Side-chain edits in a minibinder against a folate-pathway enzyme

The target is 2-amino-4-hydroxy-6-hydroxymethyldihydropteridine pyrophosphokinase from Bacteroidales, an enzyme of folate synthesis.

Target sequence: MKNKAIISIGSNEHRTANVKEVMEILTKHFPTIRFSTPQLTEPMDMPEDAKAFLNLIALFETDLDRETLEAKLKKLETKLGRDHDDDEEGIIPMDLDIIEWNDEVYKPQDMVRPYVVAGLEELDEL

Its site combines a mostly helical, nonpolar surface with several acidic side chains. The binder has 66 residues and meets it through helix 1, the following loop and helix 3.

Starting binder sequence: MTKEELLQAVATAFRKAYKSAKKRGKLFRELNYEERVGYFKAQLHGPDADEILAEAKKILEEWEKQ

In silico complex, binder last:
């Protein structure tokens, strides 16, 4: 049984290197993965000196259930340097979220962001 | 409706609005504010429509700032 996942990817610390690394890791784990074109976005609800994000979405199929995928994404965030104390300072080396799962919205606040809409249009997932 | 229910309804209506624009040969991100409101409003029915529209307008106003 194949599940369809759309995830969001974000980084504002070592963002080019971290996004490239996570894309390589995700490609090894999920061979059907497709990525939207990364875009620079302004930080939302963060300290004024927080750096701009590099943001994109990815689409892939997996045999994993949603909870297992979520746990793997959390571990990947930590591997790439995500730390609770840094979050409060607006330093996000990697942010990975499942935004849709089998055509159901799981992160409605993300679904309405311009880079997500642009990514869905790019990947023809409207 | 709860905050979570409201955001879910807004996101669902946006997905439908994006698809409707695509069927007319338009990309939603390329529309102006009034056009986006129009496509979004067309997806709303029932007693919660005004509340959902108000939240959607806040989101679309934020798009204009970017």
């Amino acid at each position: 049984m194949k599940n369809k996942a759309i995830i969001s990817i974000g980084s504002n610390e070592h963002r080019t290197a971290n996004v490239k690394e996570v894309m390589e890791i995700l490609t090894k784990h999920f061979p059907t993965i497709r990525f939207s074109t990364p875009q620079l976005t302004e930080p939302m609800d963060m300290p004024e000196d927080a750096k701009a994000f590099l943001n994109l979405i990815a689409l892939f199929e997996t045999d994993l259930d949603r909870e297992t995928l979520e746990a793997k994404l959390k571990k990947l965030e930590t591997k790439l340097g995500r730390d609770h104390d840094d979050d409060e300072e607006g330093i996000i080396p990697m942010d990975l979220d499942i935004i849709e799962w089998n055509d159901e919205v799981y992160k409605p606040q993300d679904m309405v962001r311009p880079y997500v809409v642009a990514g869905l249009e790019e990947l023809d997932e409207l | 409706m709860t905050k979570e229910e409201l955001l879910q309804a807004v996101a669902t209506a946006f997905r439908k609005a994006y698809k409707s624009a695509k069927k007319r040969g338009k990309l939603f991100r390329e529309l102006n504010y009034e056009e986006r409101v129009g496509y979004f409003k067309a997806q709303l029915h029932g007693p919660d429509a005004d509340e959902i529209l108000a939240e959607a307008k806040k989101i679309l106003e934020e798009w204009e700032k970017q």

Residues numbered 100 or higher are the target's, and lower numbers are the binder's unless stated otherwise. Each design is made from and compared with the parent sequence, the best so far. All structures and outcomes here are computed predictions about the interface, not measurements.

What does R15K do in helix 1? Predicted binding is essentially unchanged. Lysine keeps the salt bridge to Glu100 and the contact with Met111, so arginine's extra reach to Leu120 and the Glu125 backbone seems dispensable. Arg15 stays.

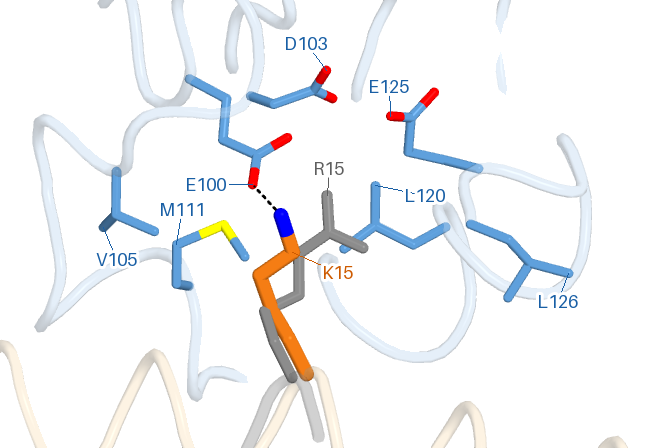
R15K near Glu100 and Met111, with the old side chain gray, the new one orange and target residues blue. Dashes in these pictures mark polar contacts in a single prediction; some don't hold up in repeat predictions, and the text doesn't count them.

How does L27V fare in the loop? The predicted effect is negative. Leu27 rests against Glu121, which the shorter valine may struggle to reach, but the variant has no reliable placement to confirm this.

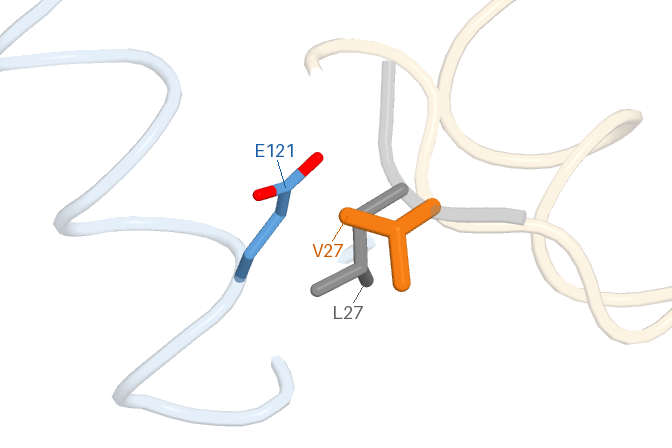
L27V beside target Glu121.

Does Q8M in helix 1 matter? Predicted binding stays about level. Methionine keeps glutamine's contact with Val105 and adds Pro108, but the extra nonpolar contact brings no evident benefit, and Gln8 remains.

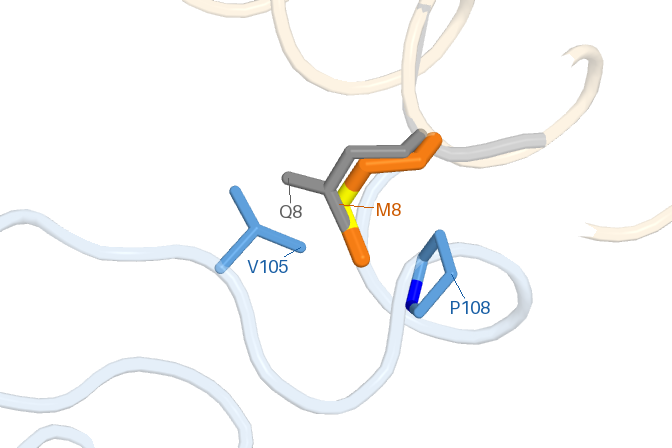
Q8M with target Val105 and Pro108.

What about reversing a charge with R15E? This design is expected to be a much weaker binder. Its position on the target is uncertain, but replacing the salt-bridge partner of Glu100 with another acid probably turns attraction into repulsion. With lysine tolerated, positive charge appears to be what counts.

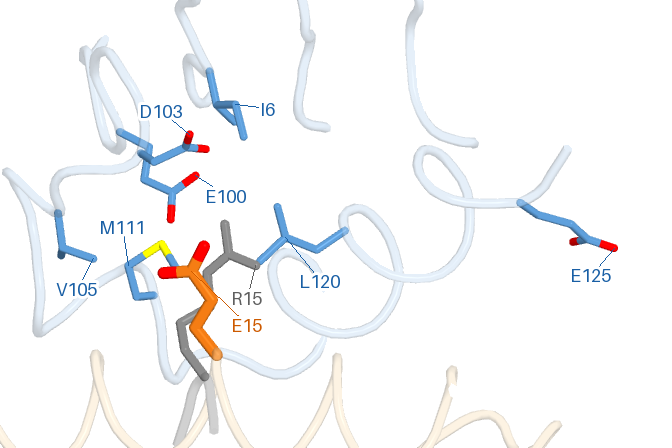
R15E near target Glu100, Asp103 and Glu125.

What follows from A11I in helix 1? The predicted effect is neutral. Alanine touches Val105 and Pro108, whereas isoleucine meets Pro108, Met111 and Val112. The binder shifts and Phe14 loses Val112, so gains and losses may cancel. Ala11 is retained.

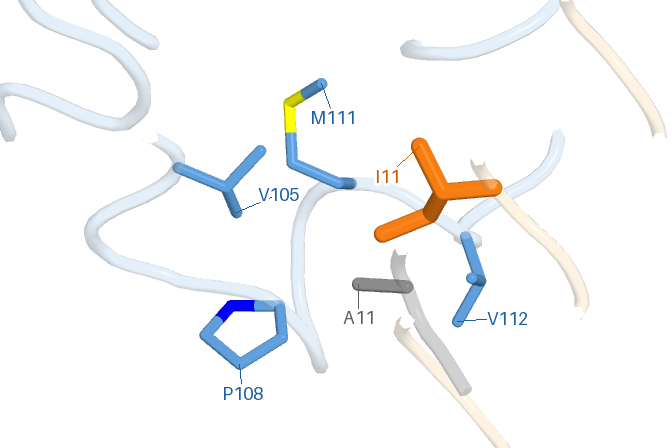
A11I among target Val105, Pro108, Met111 and Val112.

How does the loop respond to F28K? Predicted binding is sharply reduced. Phe28 hydrogen-bonds to Glu121 through its backbone, as lysine could in principle. The variant cannot be placed with confidence, so contacts leave the loss unexplained.

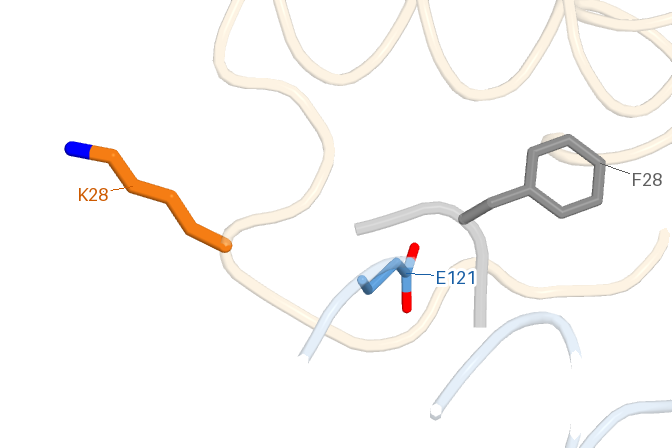
F28K near target Glu121, with the variant overlaid on the parent's pose.

What happens with R29S, one residue along? Predicted binding is greatly improved, and this becomes the parent sequence. Arginine lies against Ala118 and forms a salt bridge with Glu121. Serine instead hydrogen-bonds to Glu121 through both backbone and side chain. Removing arginine may let the loop settle more favorably against that glutamate.

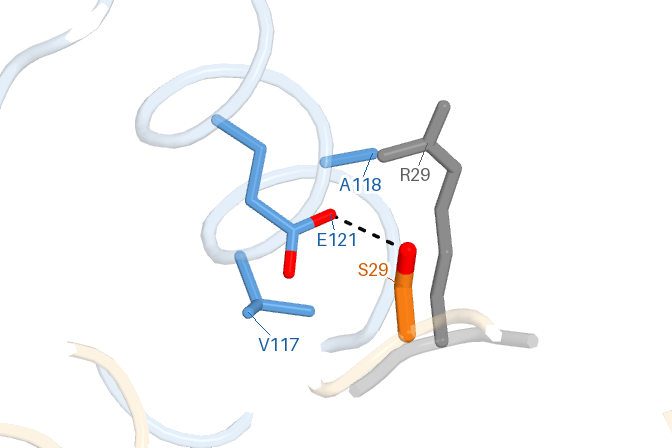
R29S with target Val117, Ala118 and Glu121.

What comes of pairing L7M in helix 1 with F40L in helix 2? The design is expected to be a stronger binder, and both edits carry forward. Met7 touches Pro108 and Gln109 as leucine does, while neither residue at position 40 makes lasting target contact. Arg15 trades Leu120 and the Glu125 backbone for a salt bridge to Asp103, though it also nears the target's like-charged Lys4. Neither edit can be credited alone.

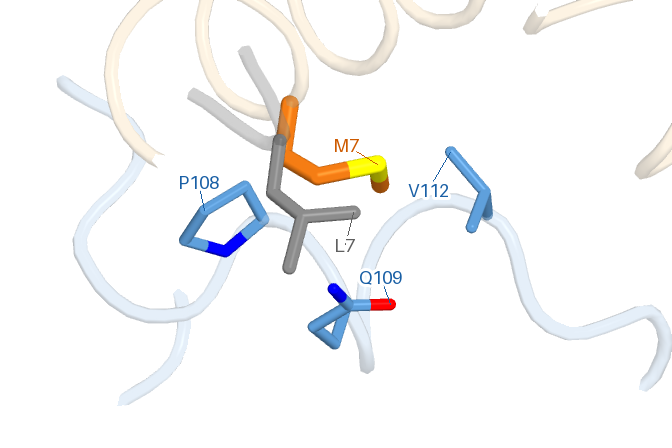
L7M near target Pro108, Gln109 and Val112.

Does F28L in the loop change anything? Predicted binding is about the same, and Phe28 stays. Leucine preserves the backbone hydrogen bond to Glu121, and an aromatic ring appears unnecessary here.

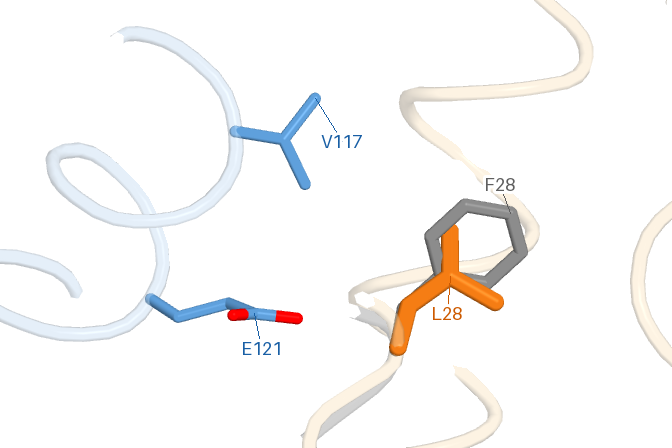
F28L beside target Val117 and Glu121.

How do V10L in helix 1 and I59W in helix 3 fare together? The predicted effect is strongly negative. Val10 only grazes Val112, and Leu10 has no consistent partner. Trp59 keeps isoleucine's contact with Val112 and adds Gln109. The added bulk may disturb the fit, but either edit could be responsible.

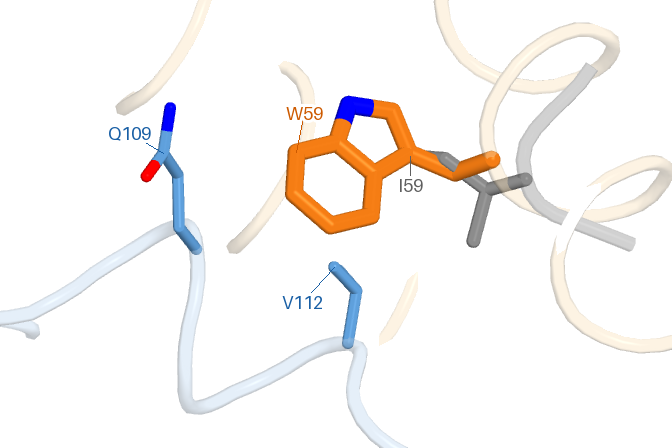
I59W with target Gln109 and Val112.

And I59L alone? Predicted binding is greatly reduced. Both isomers touch Val112, while elsewhere Arg15 exchanges Asp103 for the Glu125 backbone. These contacts offer no clear explanation, though isoleucine's branching near the backbone may suit this spot particularly well.

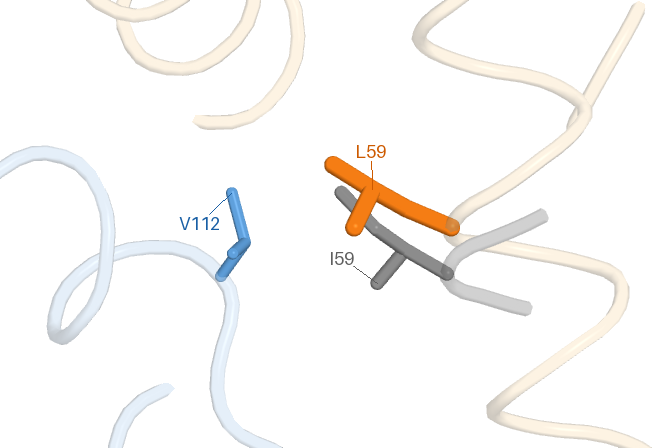
I59L against target Val112.

What does F28A do to the loop? It is expected to give a far weaker binder. The backbone bond to Glu121 survives and alanine also packs against that residue, but the binder shifts. Since leucine is tolerated and lysine and alanine are not, a large hydrophobic side chain probably supports the loop's shape.

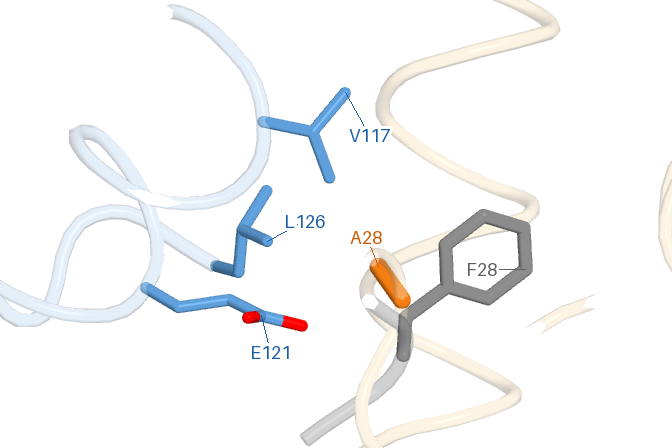
F28A near target Val117, Glu121 and Leu126.

What is the effect of M7N in helix 1 with W63M in helix 3? Predicted binding is much reduced. Asn7 keeps Pro108 but swaps Gln109 for Val112. Met63 still touches Pro114 and Val117 and adds Ala118, but loses Arg113 and tryptophan's hydrogen bond to the Val112 backbone, which its side chain cannot donate. The binder moves, perhaps for want of that anchor, although the two edits cannot be separated.

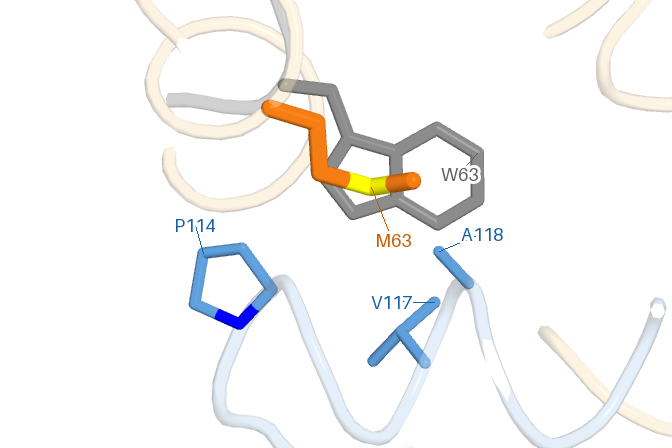
W63M with target Pro114, Val117 and Ala118, the old binder overlaid on the new pose.

How does Y18M play out in helix 1? The predicted effect is positive, and the edit joins the parent sequence. Tyrosine contacts Met111, Leu120 and Glu121 and hydrogen-bonds to Asp124. Methionine lies among Met111, Val117, Leu120 and Leu126, all nonpolar, which plausibly suits a flexible hydrophobic chain. Nearby, Phe14 gains Met111, and Arg15 returns from Asp103 to Leu120 and the Glu125 backbone.

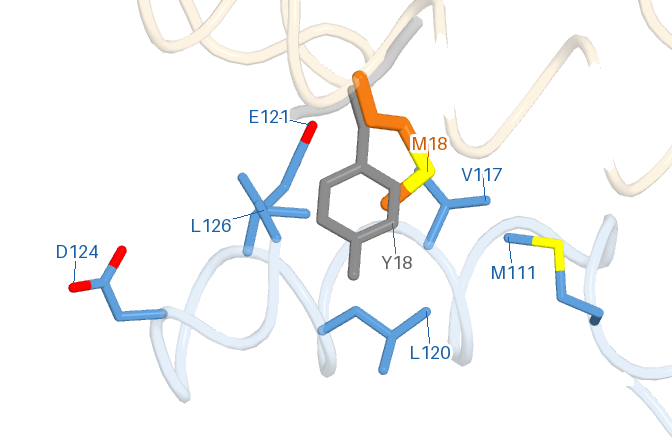
Y18M among target Met111, Val117, Leu120, Asp124 and Leu126.

What about Q8I, earlier in that helix? Predicted binding is effectively unchanged, so Gln8 is kept. A hydrogen bond to the Val105 backbone gives way to packing against Pro108, apparently an even trade.

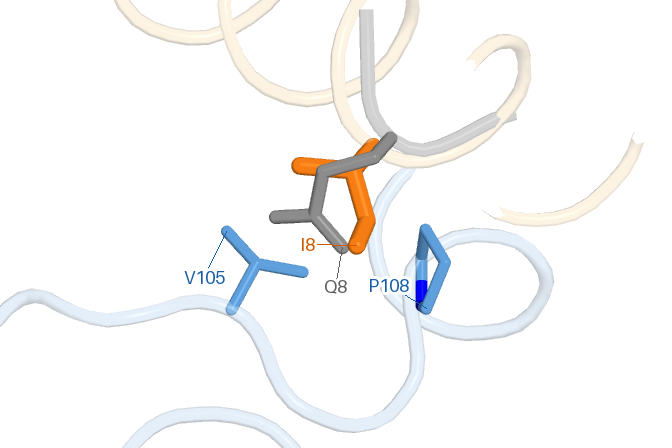
Q8I beside target Val105 and Pro108.

How does the loop take S29Y? The predicted effect is neutral, and Ser29 remains. Tyrosine loses serine's side-chain bond to Glu121, keeps the backbone bond and the Ala118 contact, and adds Pro114. The gain from R29S therefore seems to owe more to the backbone bond than to small size.

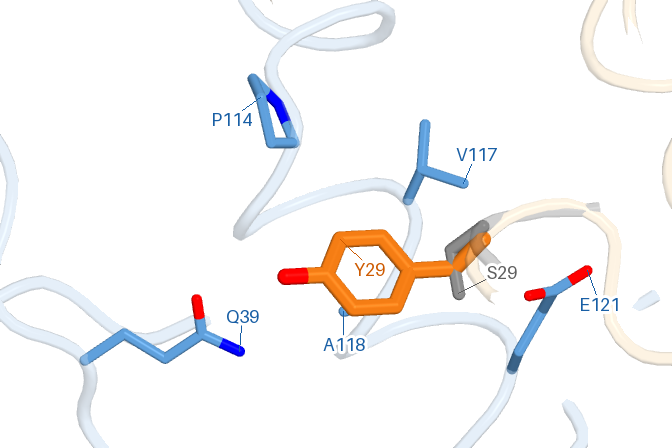
S29Y near target Pro114, Ala118 and Glu121.

What does M18F bring to helix 1? This design is expected to be a much weaker binder. Phenylalanine retains Val117 and Leu120 but loses Met111 and Leu126, and Phe14 also parts from Met111. Hydrophobicity alone seems insufficient: a rigid ring may fit less well than methionine, and this one lacks tyrosine's compensating hydrogen bond.

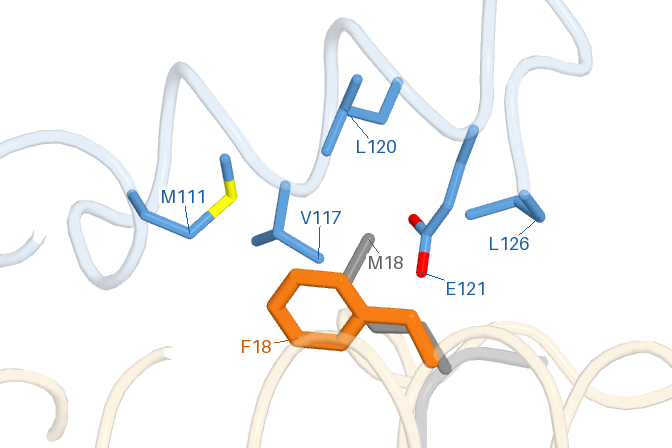
M18F among target Met111, Val117, Leu120 and Leu126.

Does M7Q in helix 1 make a difference? Predicted binding holds roughly steady, and Met7 stays. Glutamine touches Pro108 and Gln109 just as methionine does, suggesting that a polar chain of similar length serves equally well.

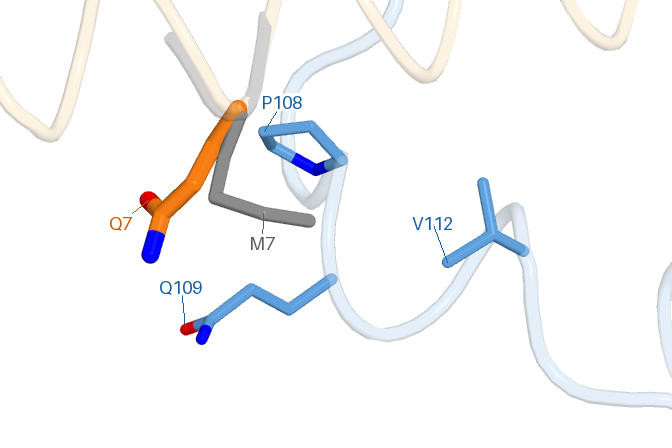
M7Q with target Pro108, Gln109 and Val112.

The best design overall carries L7M, Y18M, R29S and F40L. It is expected to be a far stronger binder than the start, and its interface is modelled with confidence.

Final binder sequence: MTKEELMQAVATAFRKAMKSAKKRGKLFSELNYEERVGYLKAQLHGPDADEILAEAKKILEEWEKQ

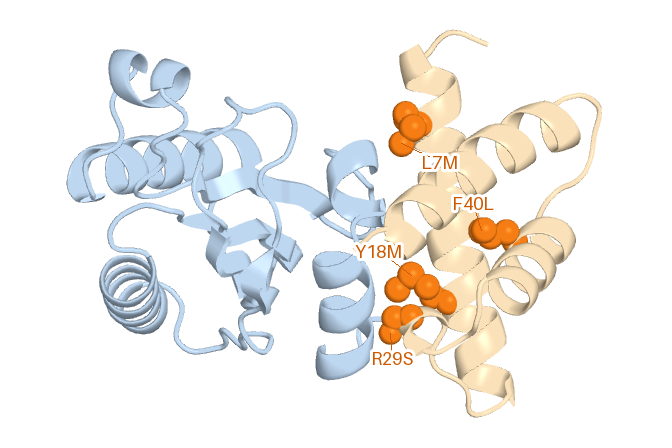
The final complex, with the target pale blue, the binder pale orange and side chains that differ from the start as orange spheres.

What does this target want from a binder? In helix 1, the predictions favor a positive charge at position 15 facing Glu100, and flexible methionine at 18 among Met111, Val117, Leu120 and Leu126. Phe14 against Met111 and Val112, and Lys22 paired with Asp124, also belong to the interface, though neither is varied. Positions 7, 8 and 11 allow some latitude.

In the loop, the predictions favor leucine at 27, a large hydrophobic residue at 28, and serine or tyrosine at 29, with the backbones of 28 and 29 bonding to Glu121. In helix 3 they favor keeping Ile59 against Val112 and, less certainly, Trp63 bonded to that residue's backbone. They argue against an acid at 15, phenylalanine at 18, valine at 27, lysine or alanine at 28, arginine at 29, and even the seemingly mild change to leucine at 59.